Client: My target is the cytochrome b5 heme-binding domain of human neuferricin: FRLFIPEELSRYRGGPGDPGLYLALLGRVYDVSSGRRHYEPGSHYSGFAGRDASRAFVTGDCSEAGLVDDVSDLSAAEMLTLHNWLSFYEKNYVCVGRVT

The starting antibody Fv is: VH: QVQLQQSGPRLVRPSQTLSLTCAISGDSVTSDNVAWSWIRQSPSRGLEWLGRTYYNDRWINYYAVSVKSRITVNPDTSRNQFTLQLNSVTPEDTALYYCARERLDGPGVFYFDYWGQGTLVTVSS VL: QSALTQPASVSGSPGQSITISCTGTSSDKVFSFPVSWYQQHPDKAPKVLLYDVNERASGVSSRFSGSKSGNTASLTISGLQAEDQADYHCSSLTSLMLQVFGGGTKLTVL

The two are predicted to dock like this:
């Protein structure tokens, strides 16, 4: 279990020479290597790799402006769905740390 | 190997509840990374997803906005099946109803890999 | 949430390649989730062809391929055969984990 600053986490994008393929959701860092086809460079969700893009999980905005962790204005339905995404990641991937 | 066998009435009167059952063989209703969905099809609306239930430490349900106030999808672990209840039906609920297994393969990657045989339900007086 | 728009019908001759589009629309949000494609022959349940844009389901011919550009996904059938005559449906998951189907496309093989 590790604490990651955002800069350190950003190294885990699954590219050549990267130390791994991680993403963060609601501050929890998951090793998503077993789902590599979704998150590796060039894939549909590669923008989620190496960052906390919690907001985009429910807004669908995968631009740089949308790949952020600010969930302060999400509706109750969106927050519930985000927690259900968190439960999905907790079930399918190993939590390796938190973002600090 | 996975088979979904549907059962239930084919005629329902307006204002009554439509109830259908989908029996699962070759899988478990509590299996990881799958959900159990109901989908209907009519000439006017095409395919229309109605709702799902799935198990992840508890039962989690999602329902289409159009039917959210009238629908319930219930698992039955003892019989390895799941049911559709649609309350207060009208003739617009006349459709061919399918149950389906929904794979939960990844973020935004949910798809139906096994379908029941279909049950044509007519809502009329 | 967004609707998925498909052409009502498409036709092609045996041996040709054809493409069926599926376009998402959204008033406030970028539609970016992958699509799945289903084939449905008359009086049969749909059968999954592709998921995650271009992943083929088990037993599906490599003649079936998918792509996505912007808010439009495409199903391409190469080497069109008579048995490809069917209805084709796209689907996608909304940001609230709700499934949406396109209106369907009837493919006629002439």
């Amino acid at each position: 279990f590790r604490l990651f600053i955002p800069e350190e986490l950003s190294r885990y994008r699954g590219g050549p020479g990267d130390p791994g393929l991680y993403l963060a959701l609601l501050g929890r860092v998951y090793d998503v290597s077993s789902g590599r086809r979704h998150y590796e460079p060039g894939s549909h969700y590669s923008g989620f790799a190496g960052r906390d893009a919690s907001r985009a999980f429910v807004t669908g905005d995968c631009s740089e402006a949308g790949l952020v962790d600010d969930v302060s204005d999400l509706s109750a339905a969106e927050m519930l769905t985000l927690h259900n995404w968190l439960s999905f990641y907790e079930k399918n991937y190993v939590c390796v740390g938190r973002v600090t | 190997q996975v088979q979904l066998q549907q059962s239930g009435p084919r005629l329902v009167r307006p204002s009554q509840t439509l109830s259908l059952t989908c029996a699962i063989s070759g899988d478990s209703v509590t299996s990881d990374n799958v959900a159990w969905s109901w989908i209907r099809q009519s000439p006017s609306r095409g395919l229309e997803w109605l709702g799902r239930t799935y198990y992840n430490d508890r039962w989690i349900n999602y329902y289409a906005v159009s039917v959210k106030s009238r629908i319930t999808v219930n698992p039955d672990t003892s019989r390895n099946q799941f049911t559709l209840q649609l309350n207060s039906v009208t003739p617009e609920d006349t459709a061919l109803y399918y149950c389906a297994r929904e794979r939960l393969d990844g973020p935004g990657v949910f798809y139906f890999d096994y379908w029941g045989q279909g049950t044509l339900v007519t809502v009329s007086s | 949430q967004s609707a998925l728009t498909q052409p009502a019908s498409v036709s092609g001759s045996p041996g040709q390649s054809i493409t069926i589009s599926c376009t998402g629309t959204s008033s406030d949000k970028v539609f970016s989730f992958p699509v799945s494609w289903y084939q449905q022959h008359p009086d049969k349940a749909p059968k999954v062809l592709l998921y995650d844009v271009n992943e083929r389901a088990s037993g599906v011919s490599s003649r079936f391929s998918g792509s996505k550009s912007g808010n439009t996904a495409s199903l391409t059938i190469s080497g069109l055969q008579a048995e490809d005559q069917a209805d084709y449906h796209c689907s996608s998951l909304t940001s609230l984990m709700l499934q949406v189907f396109g209106g369907g496309t009837k493919l006629t093989v002439l």

How does it sit?

Consultant: Every structure and outcome here is a computational prediction, not a measurement. Numbering is sequential along each chain; H: and L: mark the binder's heavy and light chains, and unprefixed residues are the target's.

In CDR-H3, H:Pro107 lies against His38, Tyr39, Tyr45 and Trp85. Salt bridges join H:Asp105 and L:Asp52 to Arg37, and H:Asp32 to Lys91. H:Asn33 hydrogen-bonds to Asn92, while CDR-L3 rests on the helix carrying Thr81 and Trp85.

Client: What about H:N56Q/H:L104I/L:V30G/L:N54D? H:Asn56 in CDR-H2 bonds to Ser87's backbone and touches Lys91, H:Leu104 grazes Phe88, and neither light residue makes steady contact.

Consultant: This candidate outperforms the start in silico and becomes the working design. H:Gln56 bonds to Asn84's backbone and meets Ser87 and Phe88, while H:Ile104 settles against Phe88. Covering that ring may help, though no replacement is isolated.

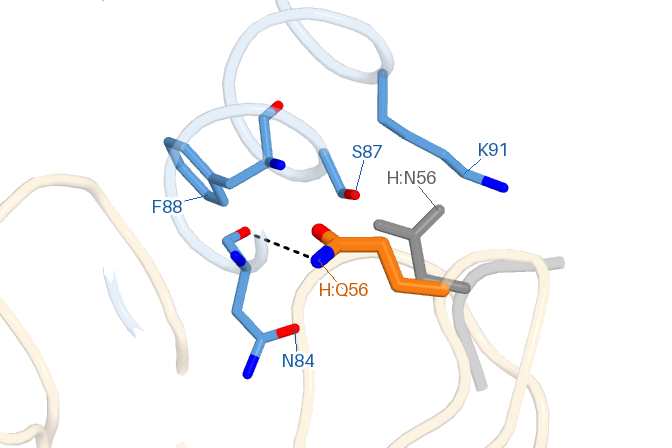
H:N56Q beside Asn84, Ser87, Phe88 and Lys91, with the old side chain gray, the new orange and target residues blue. The close-ups each come from a single predicted structure, whose polar contacts are dashed; some don't hold up in repeat predictions, and the text doesn't count them.

Client: And H:G108F in CDR-H3? The glycine only brushes Tyr45 and Trp85.

Consultant: It outperforms the working design in silico and is carried forward. The ring nestles among Tyr45, Phe48, Phe57 and Trp85, probably filling an aromatic pocket that glycine leaves empty.

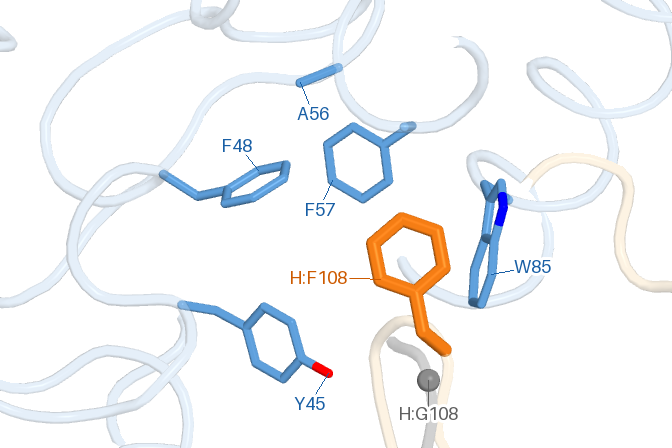
H:G108F with Tyr45, Phe48, Phe57 and Trp85.

Client: L:S32F, where the CDR-L1 serine now lacks steady contact?

Consultant: The predictions are level, so serine stays. Phenylalanine finds no lasting partner either.

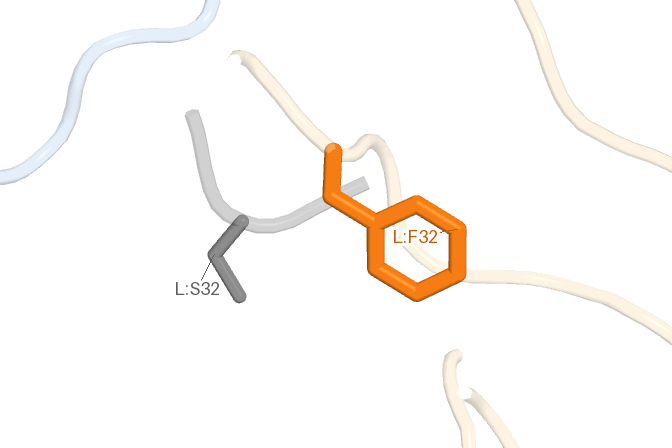
L:S32F, with the old binder overlaid on the new pose.

Client: H:N33Y/H:Q56I/L:F31Y/L:D52Q? The originals contact, in order, Asn92, Ser87 and Phe88, Gly60, and Arg37.

Consultant: It ties and is not adopted. H:Tyr33 meets Phe88 and Asn92, H:Ile56 adds Lys91, L:Tyr31 reaches Asp61 and Ser63, and L:Gln52 trades the salt bridge for His44 and Tyr45. New packing may offset lost polar bonds.

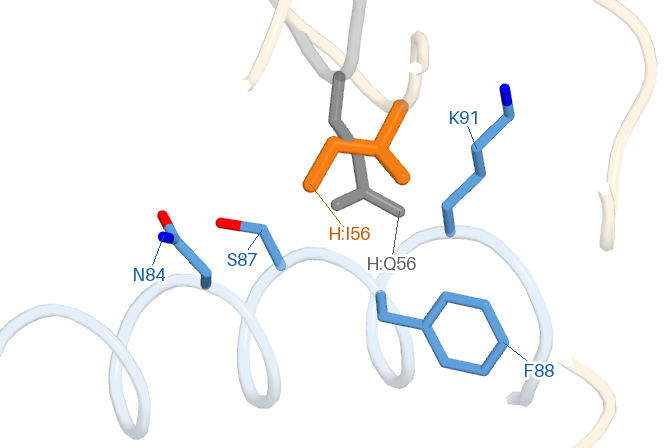
H:Q56I with Ser87, Phe88 and Lys91.

Client: H:V34I/L:S32I/L:P34A/L:M97E? The first two lack steady contacts, L:Pro34 grazes Tyr45, and L:Met97 lies along Thr81, Asn84 and Trp85.

Consultant: This set underperforms in silico. L:Glu97 hydrogen-bonds to Trp85 but leaves Asn84, the others gain nothing, and the light chain's salt bridges to Arg37 disappear. Partly burying a charge could be costly, but the cause is not isolated.

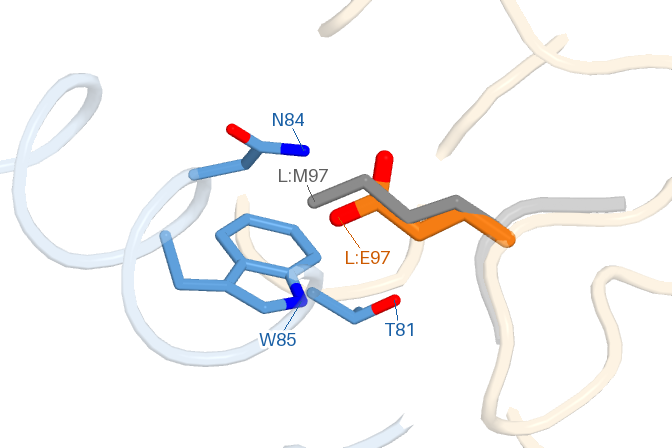
L:M97E with Thr81, Asn84 and Trp85.

Client: H:Q56N/L:G30V/L:F31L/L:V53L? H:Gln56 touches Ser87 and Phe88, L:Phe31 touches Gly60, and L:Gly30 and L:Val53 skim Gly60 and His44 respectively.

Consultant: The outcome is much the same, so nothing is kept. H:Asn56 regains Ser87's backbone and Lys91, while the new light residues make no steady contact, suggesting those light-chain contacts matter little.

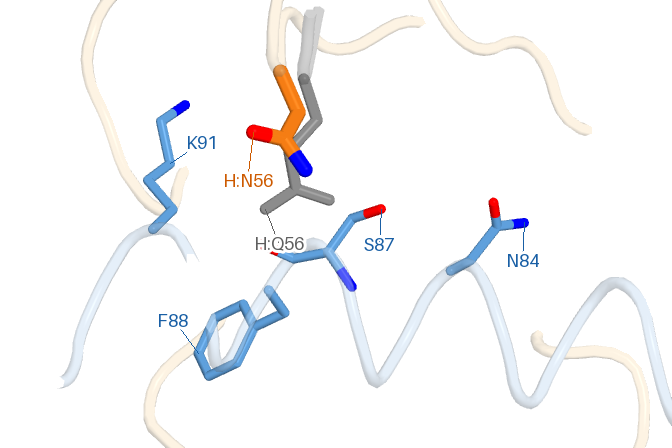
H:Q56N with Ser87, Phe88 and Lys91.

Client: H:F108V, replacing the ring among Tyr45, Phe48, Phe57 and Trp85?

Consultant: In silico it underperforms by a wide margin. Valine retains only Tyr45, so it is probably too short for the pocket despite being hydrophobic.

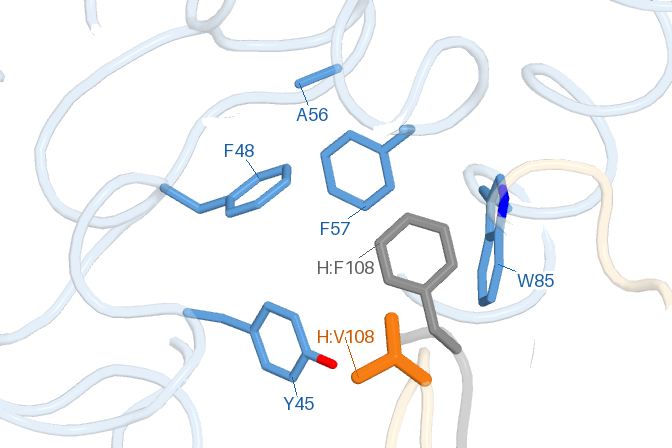
H:F108V with Tyr45, Phe48, Phe57 and Trp85.

Client: H:N33S, at the CDR-H1 asparagine bonded to Asn92?

Consultant: That candidate underperforms heavily in silico. Serine scarcely reaches Asn92, and the shorter side chain apparently cannot sustain the hydrogen bond.

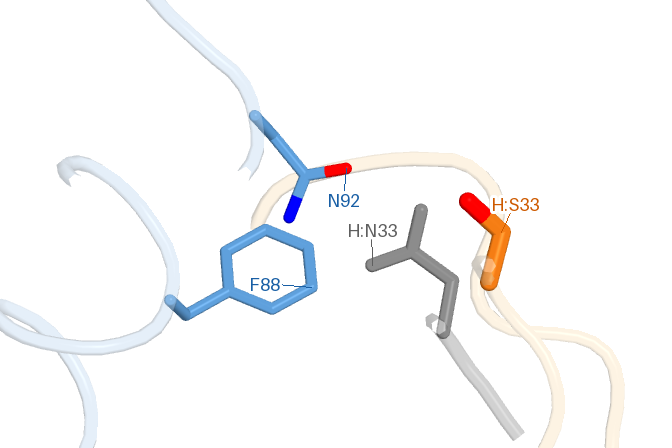
H:N33S with Phe88 and Asn92.

Client: H:F108W, at the phenylalanine in the aromatic pocket?

Consultant: It matches the working design, which keeps phenylalanine. Tryptophan touches the same residues, suggesting either large ring fills the space.

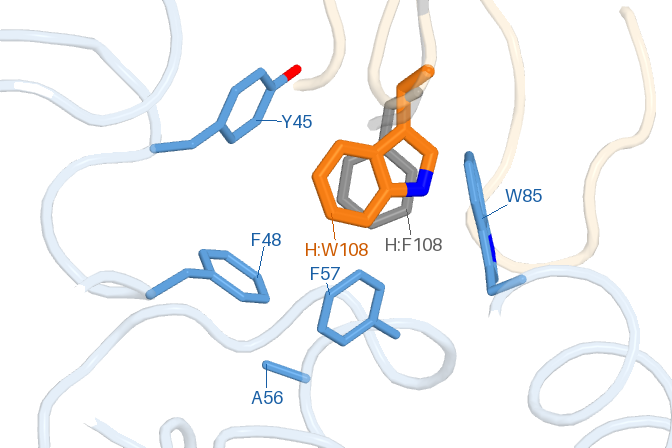
H:F108W with Tyr45, Phe48, Phe57 and Trp85.

Client: H:P107I? Proline contacts His38, Tyr39 and Tyr45, and its backbone bonds to Tyr45.

Consultant: They come out even, and proline stays. Isoleucine keeps the bond and exchanges His38 for Phe48 and Phe57, perhaps adding little because H:Phe108 already covers them.

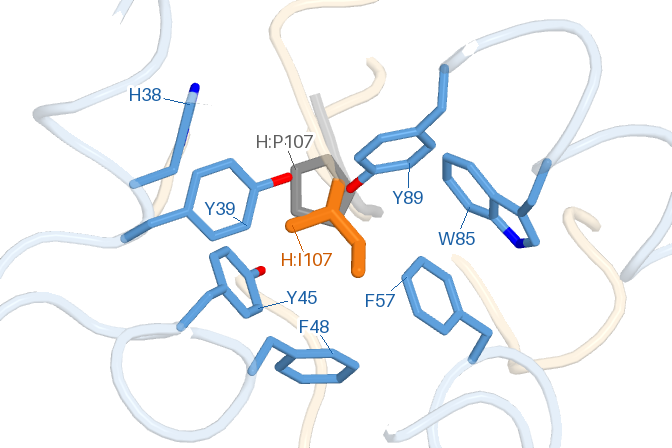
H:P107I with His38, Tyr39, Tyr45, Phe48 and Phe57.

Client: L:F31L/L:S32F/L:A57R/L:L96N? L:Phe31 touches Gly60, L:Leu96 touches Glu78, and the others have no steady partner.

Consultant: No real difference emerges, so none is retained. L:Leu31 meets His44 and Cys62, L:Phe32 skims His44, and L:Arg57 and L:Asn96 hold nothing steadily. These positions seem tolerant.

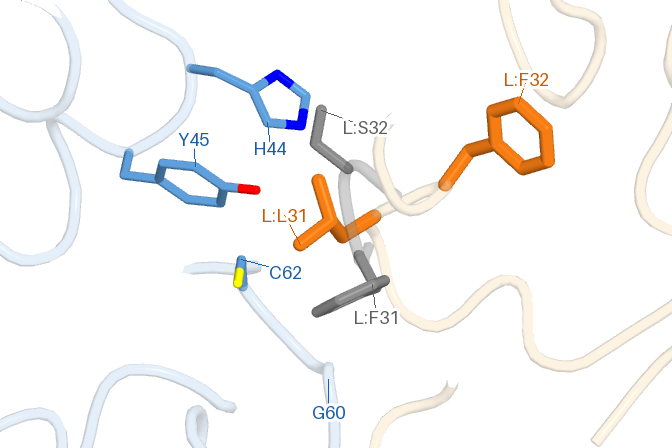
L:F31L/L:S32F with His44, Tyr45, Gly60 and Cys62.

Client: H:V109T? This CDR-H3 valine lightly touches His38 and Tyr45.

Consultant: Threonine underperforms in silico, despite a new hydrogen bond to Tyr45. That bond may not repay the cost of stripping water from the hydroxyl.

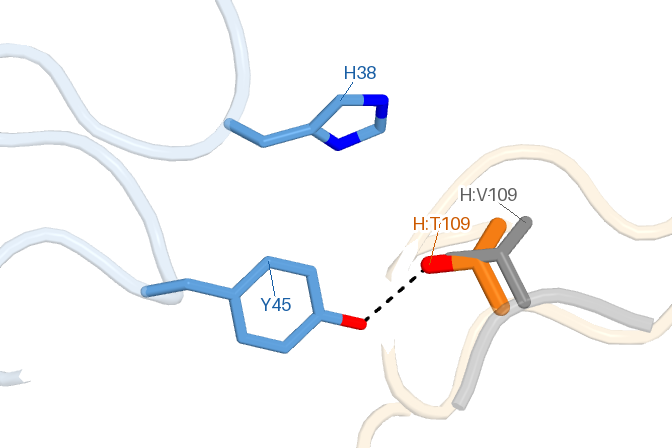
H:V109T with His38 and Tyr45.

Client: And H:V109A, at that same lightly touching valine?

Consultant: It also underperforms in silico, with no steady contact from alanine. Both replacements lose framework H:Tyr62's bond to Thr81, so valine's nonpolar bulk may help position the binder.

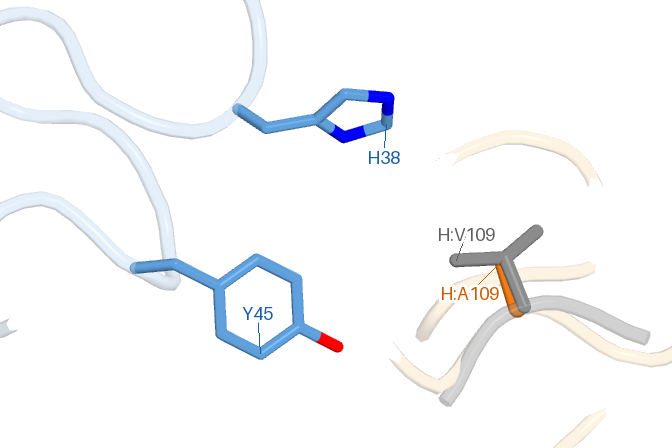
H:V109A with His38 and Tyr45.

Client: L:P34A alone, where the CDR-L1 proline grazes Tyr45?

Consultant: Alanine outperforms proline in silico and joins the working design. It still only grazes Tyr45, while L:Ser95 gains Thr59; the contacts do not really explain the result. Its earlier appearance in an underperforming set shows how grouping can hide a useful replacement.

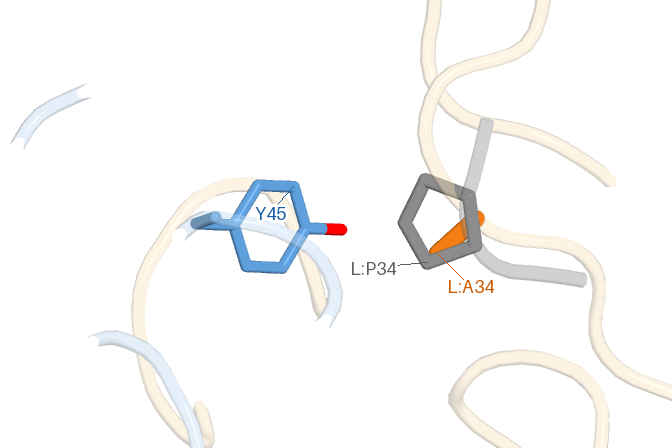
L:P34A with Tyr45.

Client: H:Q56N alone? Glutamine now bonds to Ser87's backbone and rests against Ser87 and Phe88.

Consultant: It is a draw, and glutamine remains. Asparagine keeps the bond and swaps Phe88 for Lys91, so either amide appears adequate.

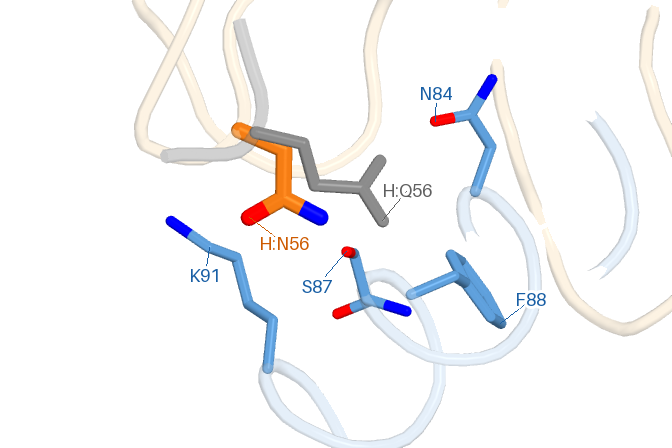
H:Q56N with Ser87, Phe88 and Lys91.

Client: H:G106I/H:P107V/H:F108W/L:M97Q? Glycine skims His38, Trp85 and Phe88; proline touches His38, Tyr39 and Tyr45; phenylalanine occupies the pocket; methionine spans Thr81, Asn84 and Trp85.

Consultant: Together they underperform in silico. H:Ile106 reaches Tyr93, H:Val107 keeps proline's partners, H:Trp108 adds Tyr39, and L:Gln97 loses Asn84. Tryptophan alone was neutral, so loop strain or the polar glutamine may be responsible.

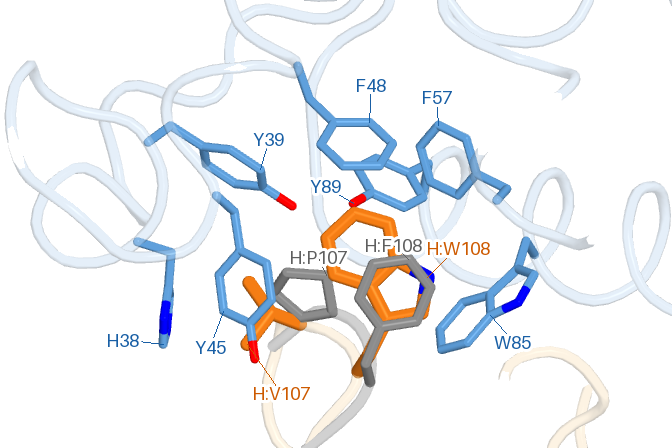
H:F108W/H:P107V with His38, Tyr39, Tyr45, Phe48, Phe57 and Trp85.

Client: H:I104Y, at the CDR-H3 isoleucine against Phe88?

Consultant: In silico, tyrosine underperforms. It touches both Trp85 and Phe88, but H:Arg58's bond to Asn84 and light-chain contacts with Thr59 and Gly60 vanish. Its bulk may unsettle the wider fit.

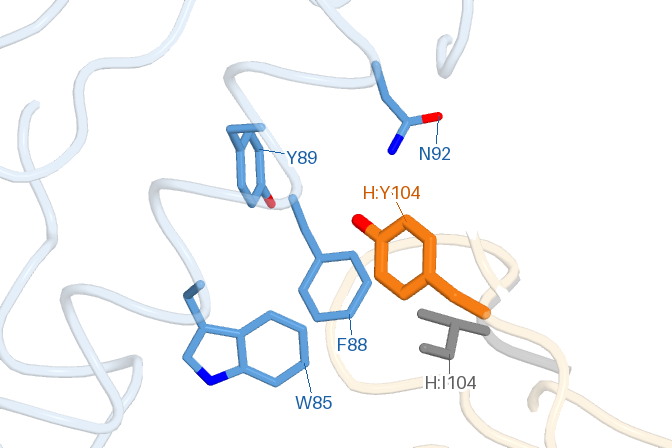
H:I104Y with Trp85, Phe88, Tyr89 and Asn92.

Client: H:N33T/H:Q56F/L:E55I/L:S95R? The originals bond, in order, to Asn92, Ser87's backbone, Arg37 by salt bridge, and Val58's backbone.

Consultant: The candidate underperforms severely in silico, and all those bonds go. H:Thr33 skims Lys91 and Asn92, H:Phe56 meets Ser87, Glu90 and Lys91, L:Ile55 still touches Arg37, and L:Arg95 bonds to Thr59's backbone. The lost polar pairings probably outweigh these contacts.

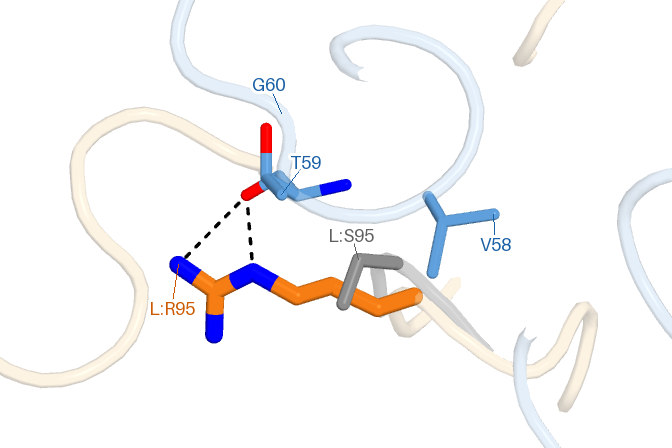
L:S95R with Val58, Thr59 and Gly60.

Client: H:N33T/L:K29N/L:D54W/L:E55Q? H:Asn33 holds Asn92, L:Lys29 brushes Gly60, L:Asp54 brushes His44, and L:Glu55 pairs with Arg37.

Consultant: This underperforms greatly in silico. The pose shifts, H:Asp32 loses Lys91, and among the new residues only L:Trp54 even grazes the target, at His44. Losing the Asn92 and Arg37 anchors is a plausible cause.

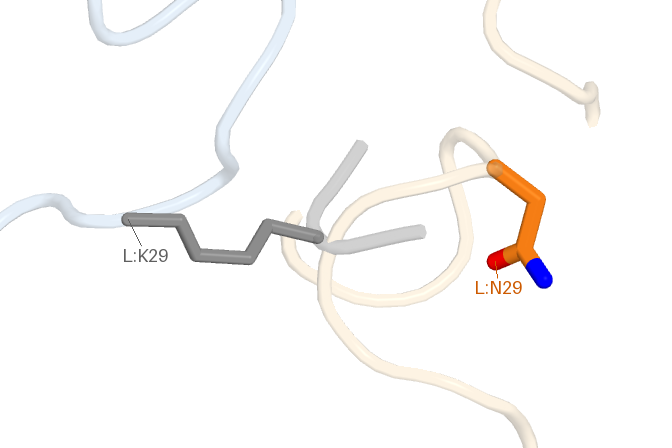
L:K29N, with the old binder overlaid on the new pose.

Client: Which design is best overall?

Consultant: The one carrying H:N56Q/H:L104I/H:G108F/L:V30G/L:P34A/L:N54D. It far outperforms the start in silico, with a confidently predicted interface: VH: QVQLQQSGPRLVRPSQTLSLTCAISGDSVTSDNVAWSWIRQSPSRGLEWLGRTYYQDRWINYYAVSVKSRITVNPDTSRNQFTLQLNSVTPEDTALYYCARERIDGPFVFYFDYWGQGTLVTVSS VL: QSALTQPASVSGSPGQSITISCTGTSSDKGFSFAVSWYQQHPDKAPKVLLYDVDERASGVSSRFSGSKSGNTASLTISGLQAEDQADYHCSSLTSLMLQVFGGGTKLTVL

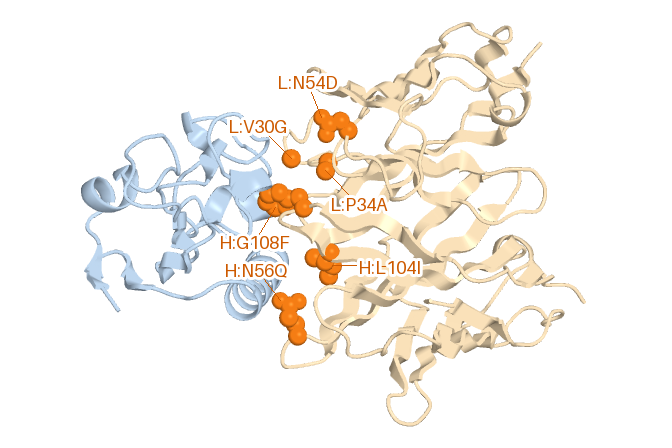
The final complex, with the target pale blue, the binder pale orange and changed side chains as orange spheres.

Client: What does this target want from a binder?

Consultant: The predictions favor a large aromatic at H:108, phenylalanine or tryptophan, among Tyr45, Phe48, Phe57 and Trp85, and asparagine at H:33 to reach Asn92. They prefer moderate nonpolar side chains nearby, H:Ile104 against Phe88 and H:Val109, and alanine over proline at L:34. Either amide serves at H:56.

Acidic partners for Arg37 and Lys91, and L:Met97 against Trp85, also look useful, though that evidence comes from grouped replacements. The predictions argue against small residues at H:108, serine and probably threonine at H:33, threonine or alanine at H:109, and tyrosine at H:104.